User: What is the target, and where does the binder sit on it?

Model: It is a putative pterin-4-alpha-carbinolamine dehydratase from Comamonadaceae. The binder, an antibody Fv, covers one face of a helix, along with a neighbouring strand and loops. All structures and outcomes here come from computation, not experiment.

User: The target sequence is: MNPIHQNRHALSATEIVTQLSKLNGEQAMGWLLIDGALEKSFNFKNFHETIGFVNAVAYICNTENHHPDLAVSYSKCTLRFCTHDFKSLSISDFFCASKVDALLS

The starting binder is: VH: QVQLVQSGAEVKKPGASVKVSCKVSGYDDDNYWFHWVRQAPGKGLEWMGGFSPSDDVKIYAQKFQGRVTMTEDTSTDTAYMELSSLRSEDTAVYYCATDPLYPTYEDVEHPWGQGTLVTVSS VL: QSVVTQPPSVSAAPGQKVTISCSGSSSNKDFYFVSWYQQLPGTAPKLLIYDEDDRPSGIPDRFSGSKSGTSATLGITGLQTGDEADYYCGTWDLRLLDLVFGGGTKLTVL

Predicted complex (target, then binder):
Amino acid sequence: MNPIHQNRHALSATEIVTQLSKLNGEQAMGWLLIDGALEKSFNFKNFHETIGFVNAVAYICNTENHHPDLAVSYSKCTLRFCTHDFKSLSISDFFCASKVDALLS
Amino acid sequence: QVQLVQSGAEVKKPGASVKVSCKVSGYDDDNYWFHWVRQAPGKGLEWMGGFSPSDDVKIYAQKFQGRVTMTEDTSTDTAYMELSSLRSEDTAVYYCATDPLYPTYEDVEHPWGQGTLVTVSS
Amino acid sequence: QSVVTQPPSVSAAPGQKVTISCSGSSSNKDFYFVSWYQQLPGTAPKLLIYDEDDRPSGIPDRFSGSKSGTSATLGITGLQTGDEADYYCGTWDLRLLDLVFGGGTKLTVL
Repeated sequence: MNPIHQNRHALSATEIVTQLSKLNGEQAMGWLLIDGALEKSFNFKNFHETIGFVNAVAYICNTENHHPDLAVSYSKCTLRFCTHDFKSLSISDFFCASKVDALLS
Repeated sequence: QVQLVQSGAEVKKPGASVKVSCKVSGYDDDNYWFHWVRQAPGKGLEWMGGFSPSDDVKIYAQKFQGRVTMTEDTSTDTAYMELSSLRSEDTAVYYCATDPLYPTYEDVEHPWGQGTLVTVSS
Repeated sequence: QSVVTQPPSVSAAPGQKVTISCSGSSSNKDFYFVSWYQQLPGTAPKLLIYDEDDRPSGIPDRFSGSKSGTSATLGITGLQTGDEADYYCGTWDLRLLDLVFGGGTKLTVL
């Protein structure tokens, strides 16, 4: 599925449960649904690593034309994906989250 | 019209296992999410787990992890739930239910099976 | 472990309106995708409302749902004696991937 070319829909509860299970798999510290957004925090040793991660995320999200809210500090980046048109989640939120996870494997 | 038909009542001893079947008919693909829900006599509903055959996703409720196994046979359109290490408090009616998955099911009913009574007694 | 609370019983006269509440704990921010089920005596449950306020095909519009914060409400107008049943809410705990039912509410139509 290519989210750039898809007609996005607000996901149902069962779709979200399905996608969250696939996204997190066996992760100990996976993505969470908090206040209607798909959220994960990432920790680093220093600001160089933190900003490097932020830049990599920006590249992915620009390529997919789908962008998270970011909260960035010296050694931490918190990402929140949601689809503002729906004030909910779409498949694009999960697709981008999976691409972000792939940055660290 | 989609129908879910469950296997018949069972009587089991503590420590045994039970396997309940749920045959789906009137449905020509696997874009459903299956649920297993139980209800002890005079008590409320309790979710045991569910799965999506098309996405190959299975989720077991925390309370039942380690004791419940959900499987399917796509050649017969039959889902199975197996509960092991039975105790007297596992006496309940066990239901299967389906929800649509993805947009192709917007107008489909959300059917439940008729229920299967499992009695655990010494 | 998430806890979802319903009143054990409610009653109202035929033709009246009744509401049934469903509450998560004040610390539970994962009170999402509330569904409502009707269980008539001796039958399997039946879905009435999903995603807080949506009705499946075949459910009359005198059944309605709403949610505010950690509380959800099922409304039933034009009560009929055939509405006497147990009513359950369900919600997902998305941290545990666990569907949690409320304890159920017995509706009596007097």

Which residues form the site?

Model: The helix spans Ala13 to Lys22, the strand supplies Leu33 and Ile34, and the loops add His9, Leu11, Ser12, Asp35 and Gly36. Target residues have no prefix, while H: and L: mark the binder's heavy and light chains, each numbered sequentially. Every step builds on the best design so far and is compared with it.

User: Would H:Asp99→Asn with H:Pro100→Phe make a stronger or a weaker candidate?

Model: Weaker, by prediction, so neither is kept. In CDR-H3, H:Asp99 rests against Thr14, and the asparagine hydrogen-bonds to it. H:Pro100 grazes Thr14, whereas the phenylalanine finds no lasting partner. H:Trp33 also gains a hydrogen bond to Thr18, so the contacts leave the decline unexplained.

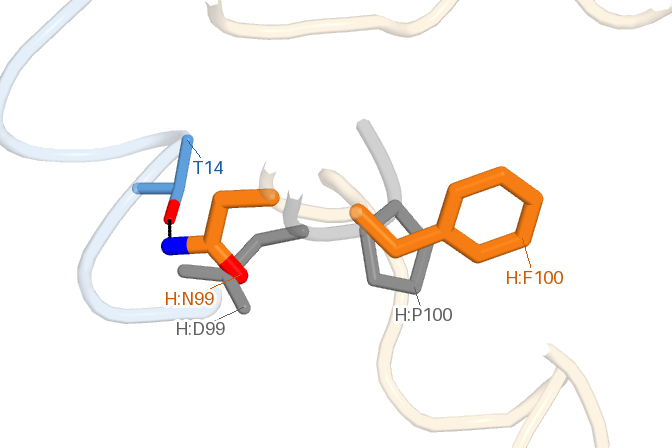
H:Asp99→Asn and H:Pro100→Phe beside Thr14, with old side chains gray, new ones orange and target residues blue. Here and below, any dashes link polar atoms that lie close in one sampled model; the description keeps to bonds found in a majority of the models.

User: Does H:Pro100→Ser alone raise binding?

Model: It doesn't; predicted binding is about flat, and the proline stays. Serine only brushes Ser12 and Thr14, while H:Tyr102 picks up His9. This marginal position apparently does not need proline's rigidity.

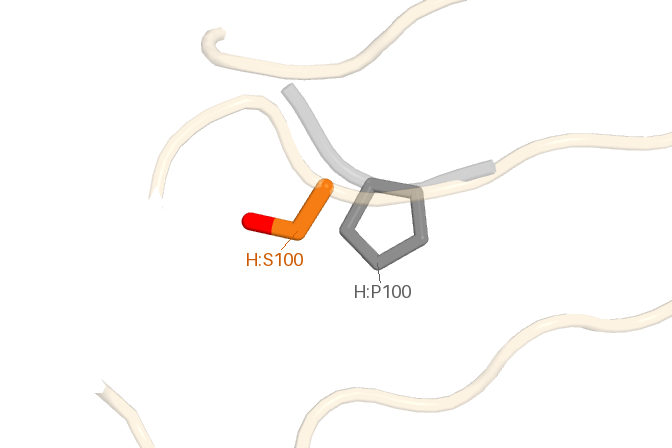
H:Pro100→Ser, with no target residue near enough to draw.

User: What would you anticipate from H:Trp33→Tyr?

Model: A predicted improvement, and it is carried forward. In CDR-H1, tryptophan lies across Thr14, Val17 and Thr18, while tyrosine touches only Thr14. Elsewhere, L:Tyr32 gains a hydrogen bond to the Leu33 backbone. The smaller ring may let the binder settle better against the helix.

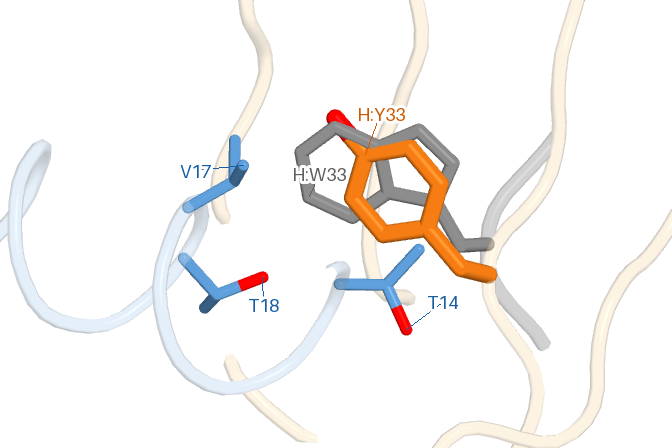
H:Trp33→Tyr with Thr14, Val17 and Thr18.

User: Do L:Asp30→Pro and L:Trp92→Leu together help or hurt?

Model: They hurt badly in the prediction and are dropped. Beforehand, L:Asp30 in CDR-L1 has no stable contact, and L:Trp92 in CDR-L3 leans on Val17. Afterwards, the binder cannot be placed reliably, so the new contacts are unknown. Losing the broad indole or constraining the loop with proline could each be responsible.

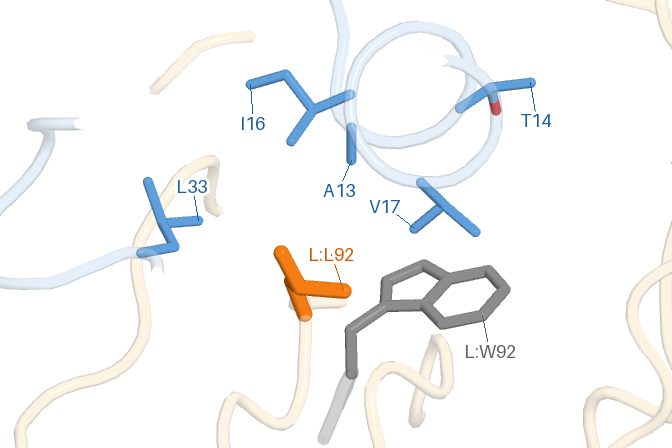
L:Trp92→Leu with Ala13, Thr14, Ile16, Val17 and Leu33.

User: Is binding gained or reduced with L:Phe33→Tyr?

Model: Neither; it is modelled as about unchanged, and phenylalanine stays. Both rings meet Ala13 and Ile16 from CDR-L1, though tyrosine loses the contact with Leu33. The hydroxyl seems to add nothing on this nonpolar patch.

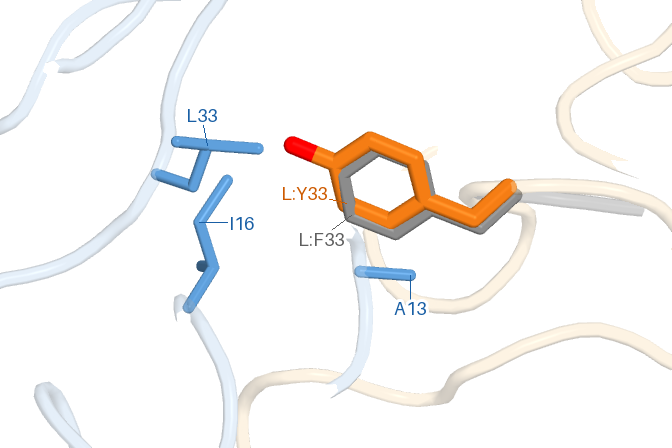
L:Phe33→Tyr with Ala13, Ile16 and Leu33.

User: Would H:Asp55→Gly give a stronger or a weaker candidate?

Model: Weaker, the predictions say, so aspartate stays. From CDR-H2 it touches Thr18 and forms a salt bridge with Lys22, and glycine does neither. H:Tyr33 gains Thr18 and H:His35 gains Thr14, but H:Leu101 loses Ser12 and Glu15, and L:Tyr32 loses its bond to Leu33. The charge pair probably helps position the whole binder.

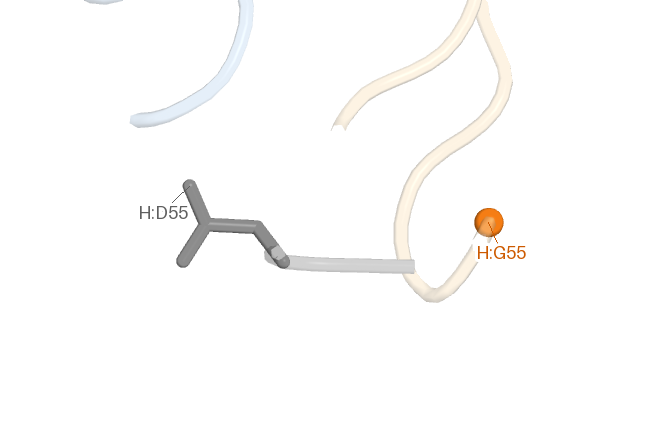
H:Asp55→Gly, with the old binder laid onto the new pose and no target residue near enough to draw.

User: Do H:Tyr33→Leu and L:Leu97→Asn raise binding?

Model: They don't; they lower predicted binding sharply and are discarded. H:Leu33 still meets Thr14, as the tyrosine does. In CDR-L3, L:Leu97 sits against Leu20 and Ser21, whereas asparagine only skims Val17 and Ser21. H:Pro103 also loses His9. A polar amide plausibly suits this greasy stretch poorly, but the two changes cannot be separated.

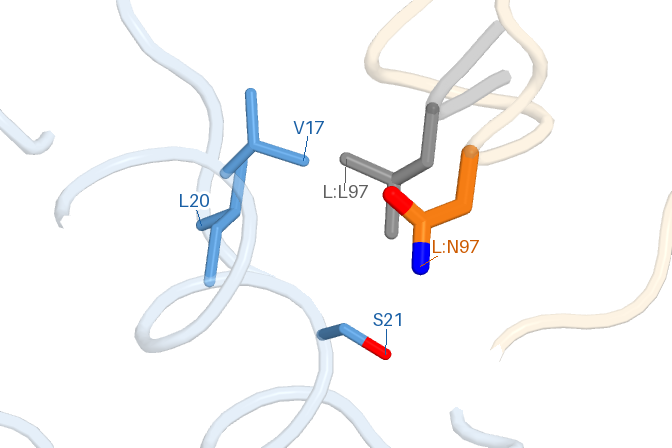
L:Leu97→Asn with Val17, Leu20 and Ser21.

User: What outcome would you expect from H:Ser52→Gly?

Model: A computed decline, so serine is retained. It touches Thr18 only lightly, and glycine makes no lasting contact. Yet H:Asp55 also loses Thr18, H:Leu101 its backbone hydrogen bond to Ser12, and H:Pro103 its contact with His9. The serine may hold CDR-H2 in shape, with glycine leaving it too flexible.

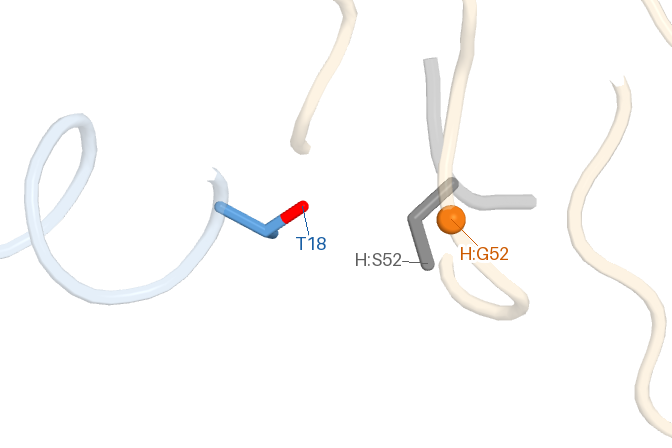
H:Ser52→Gly beside Thr18.

User: Does L:Tyr32→Leu with L:Leu94→Phe help or hurt?

Model: It is predicted to help, and both changes are kept. In CDR-L1, L:Tyr32 rests on Leu33 and bonds to its backbone, while leucine merely grazes Leu33 and Gly36. In CDR-L3, L:Leu94 reaches Leu20 and Leu33, and phenylalanine adds Ile16 and Val17. Fuller coverage of the hydrophobic surface between helix and strand is a likely reason, though neither change is tested alone.

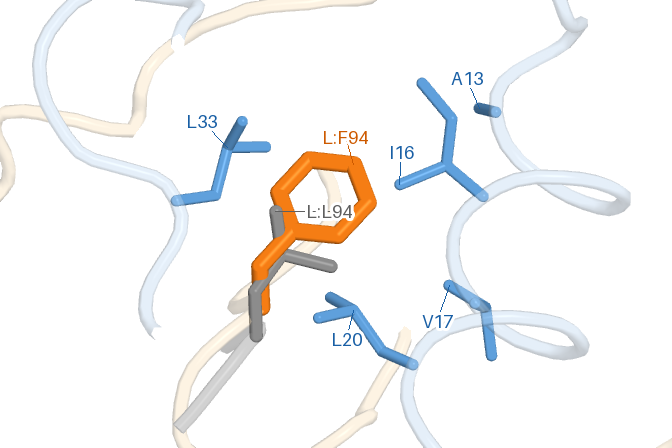
L:Leu94→Phe with Ala13, Ile16, Val17, Leu20 and Leu33.

User: Is binding gained or reduced with L:Asp30→Asn?

Model: Neither; the prediction is essentially level, and aspartate stays. L:Asp30 now touches Leu33. Asparagine keeps that contact and hydrogen-bonds to the backbones of Leu33 and Asp35. Such bonds may do little more than replace bonds to water.

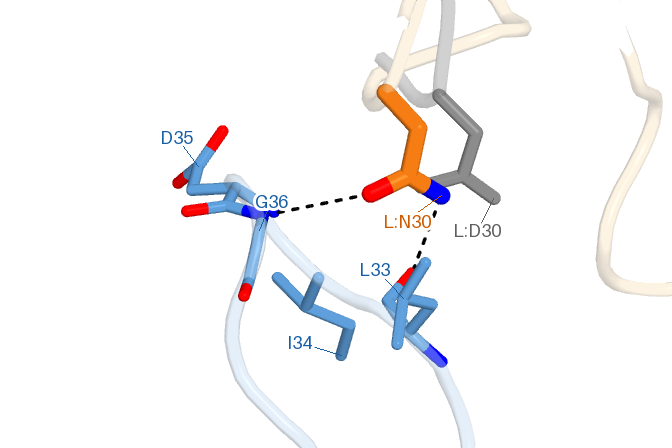
L:Asp30→Asn with Leu33, Ile34, Asp35 and Gly36.

User: Would H:Tyr33→Arg with H:Leu101→Ile be a stronger or a weaker candidate?

Model: Weaker, as modelled, and both are dropped. Arginine keeps the Thr14 contact and adds a salt bridge to Glu15. In CDR-H3, isoleucine, like leucine, touches Glu15 and bonds to Ser12 through its backbone. H:His35 gains Thr14 and H:Pro100 a backbone bond to Ser12, but H:Asp55 comes close to the similarly charged Glu15. That repulsion, or the missing ring, may outweigh the gains.

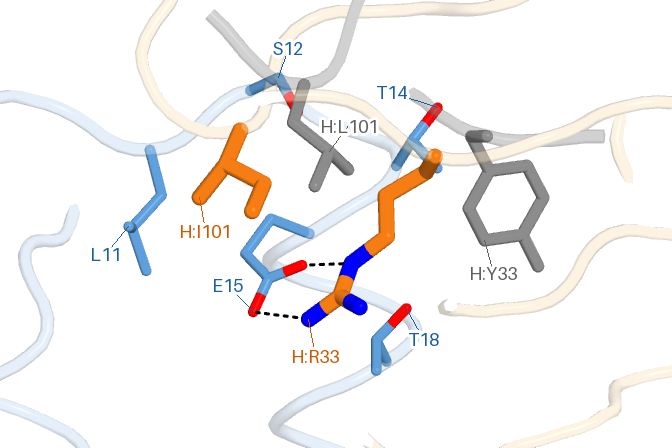
H:Tyr33→Arg and H:Leu101→Ile with Leu11, Ser12, Thr14, Glu15 and Thr18.

User: Does L:Leu97→Lys raise binding?

Model: It doesn't; it lowers predicted binding, so leucine remains. Leucine covers Val17, Leu20 and Ser21, while lysine keeps only Val17, and H:Ile59 loses Ser21 too. Together with the earlier asparagine, this suggests that the spot prefers a nonpolar side chain.

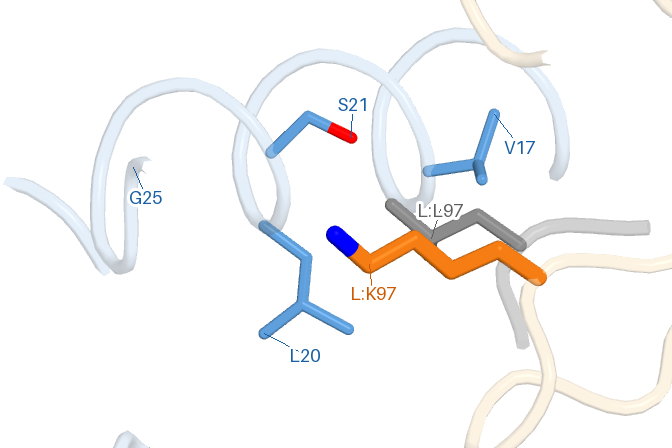
L:Leu97→Lys with Val17, Leu20, Ser21 and Gly25.

User: What would you anticipate from H:Tyr33→Phe with H:Leu101→Pro?

Model: A computed improvement, and both are carried forward. Phenylalanine holds the Thr14 contact without the hydroxyl. Proline gives up the leucine's backbone bond to Ser12 and its contact with Glu15, but H:Tyr105 now meets Ser12 and L:Trp92 reaches Thr14. Proline may favorably reshape CDR-H3, although the credit belongs to the pair.

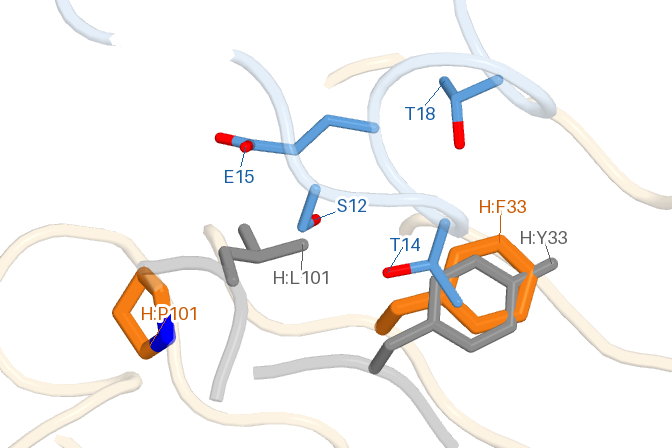
H:Tyr33→Phe and H:Leu101→Pro with Ser12, Thr14, Glu15 and Thr18.

User: Do H:Phe33→Ser and H:Tyr105→Pro help or hurt?

Model: They hurt greatly, by prediction, and neither is kept. Serine still touches Thr14, but proline loses the tyrosine's contact with Ser12. H:His35 gains Thr14 and H:Tyr102 gains Ala10, while H:Ile59 loses Ser21. Removing two aromatic rings may leave the interface poorly filled, though either change could dominate.

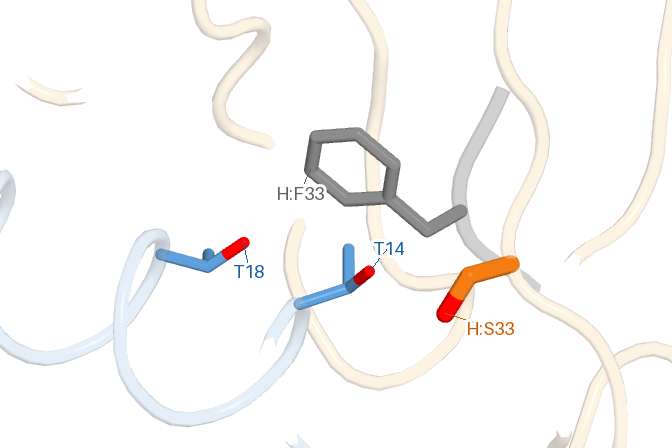
H:Phe33→Ser with Thr14 and Thr18.

User: Is binding gained or reduced with L:Trp92→Arg?

Model: Reduced, in the model, so tryptophan stays. It spans Ala13, Thr14 and Val17, while arginine reaches only Val17. L:Phe94 picks up Ala13, but H:Ile59 loses Ser21, H:Tyr105 loses Ser12, and L:Asp30 loses a hydrogen bond to the Asp35 backbone. A flexible, charged chain seems a poor substitute for a broad ring on this uncharged patch.

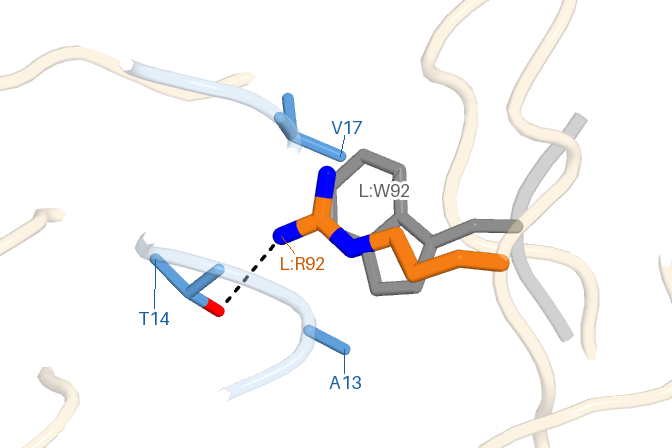
L:Trp92→Arg with Ala13, Thr14 and Val17.

User: Which design comes out best overall?

Model: The one carrying H:Trp33→Phe, H:Leu101→Pro, L:Tyr32→Leu and L:Leu94→Phe. It is predicted to bind far better than the start, with a confidently modelled interface.

Its sequence is: VH: QVQLVQSGAEVKKPGASVKVSCKVSGYDDDNYFFHWVRQAPGKGLEWMGGFSPSDDVKIYAQKFQGRVTMTEDTSTDTAYMELSSLRSEDTAVYYCATDPPYPTYEDVEHPWGQGTLVTVSS VL: QSVVTQPPSVSAAPGQKVTISCSGSSSNKDFLFVSWYQQLPGTAPKLLIYDEDDRPSGIPDRFSGSKSGTSATLGITGLQTGDEADYYCGTWDFRLLDLVFGGGTKLTVL

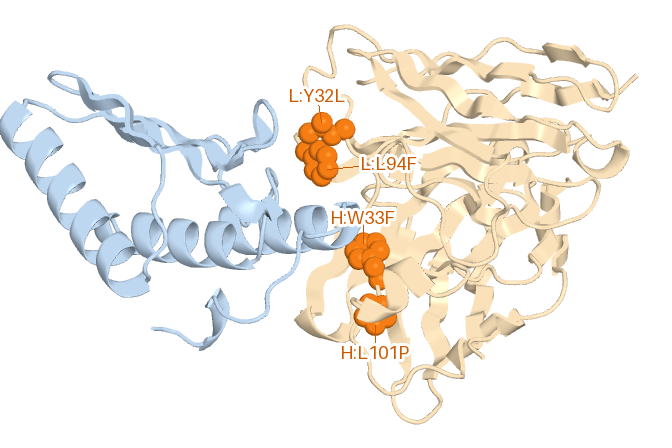
The final complex, with the target pale blue, the binder pale orange and side chains that differ from the start as orange spheres.

User: What does this target want from a binder?

Model: The predictions favor nonpolar coverage of Ala13, Ile16, Val17, Leu20 and Leu33, supplied by rings at L:Phe33, L:Trp92 and L:Phe94 and by aliphatic L:Leu97. Against Thr14, they favor a single aromatic ring at H:33, although only tyrosine's advantage over tryptophan is isolated. Further along the helix, they favor acidic H:Asp55 paired with Lys22 and small, polar H:Ser52 beside Thr18. In the best design, H:Asp99 also hydrogen-bonds to Thr14, and H:Tyr102 and H:Tyr105 meet His9 and Ser12.

They disfavor glycine at H:52 or H:55 and positive charge at L:92 or L:97. Every pair of changes that removes the ring at H:33 also fares worse. Extra hydrogen bonds or salt bridges do not, on their own, signal better predicted binding.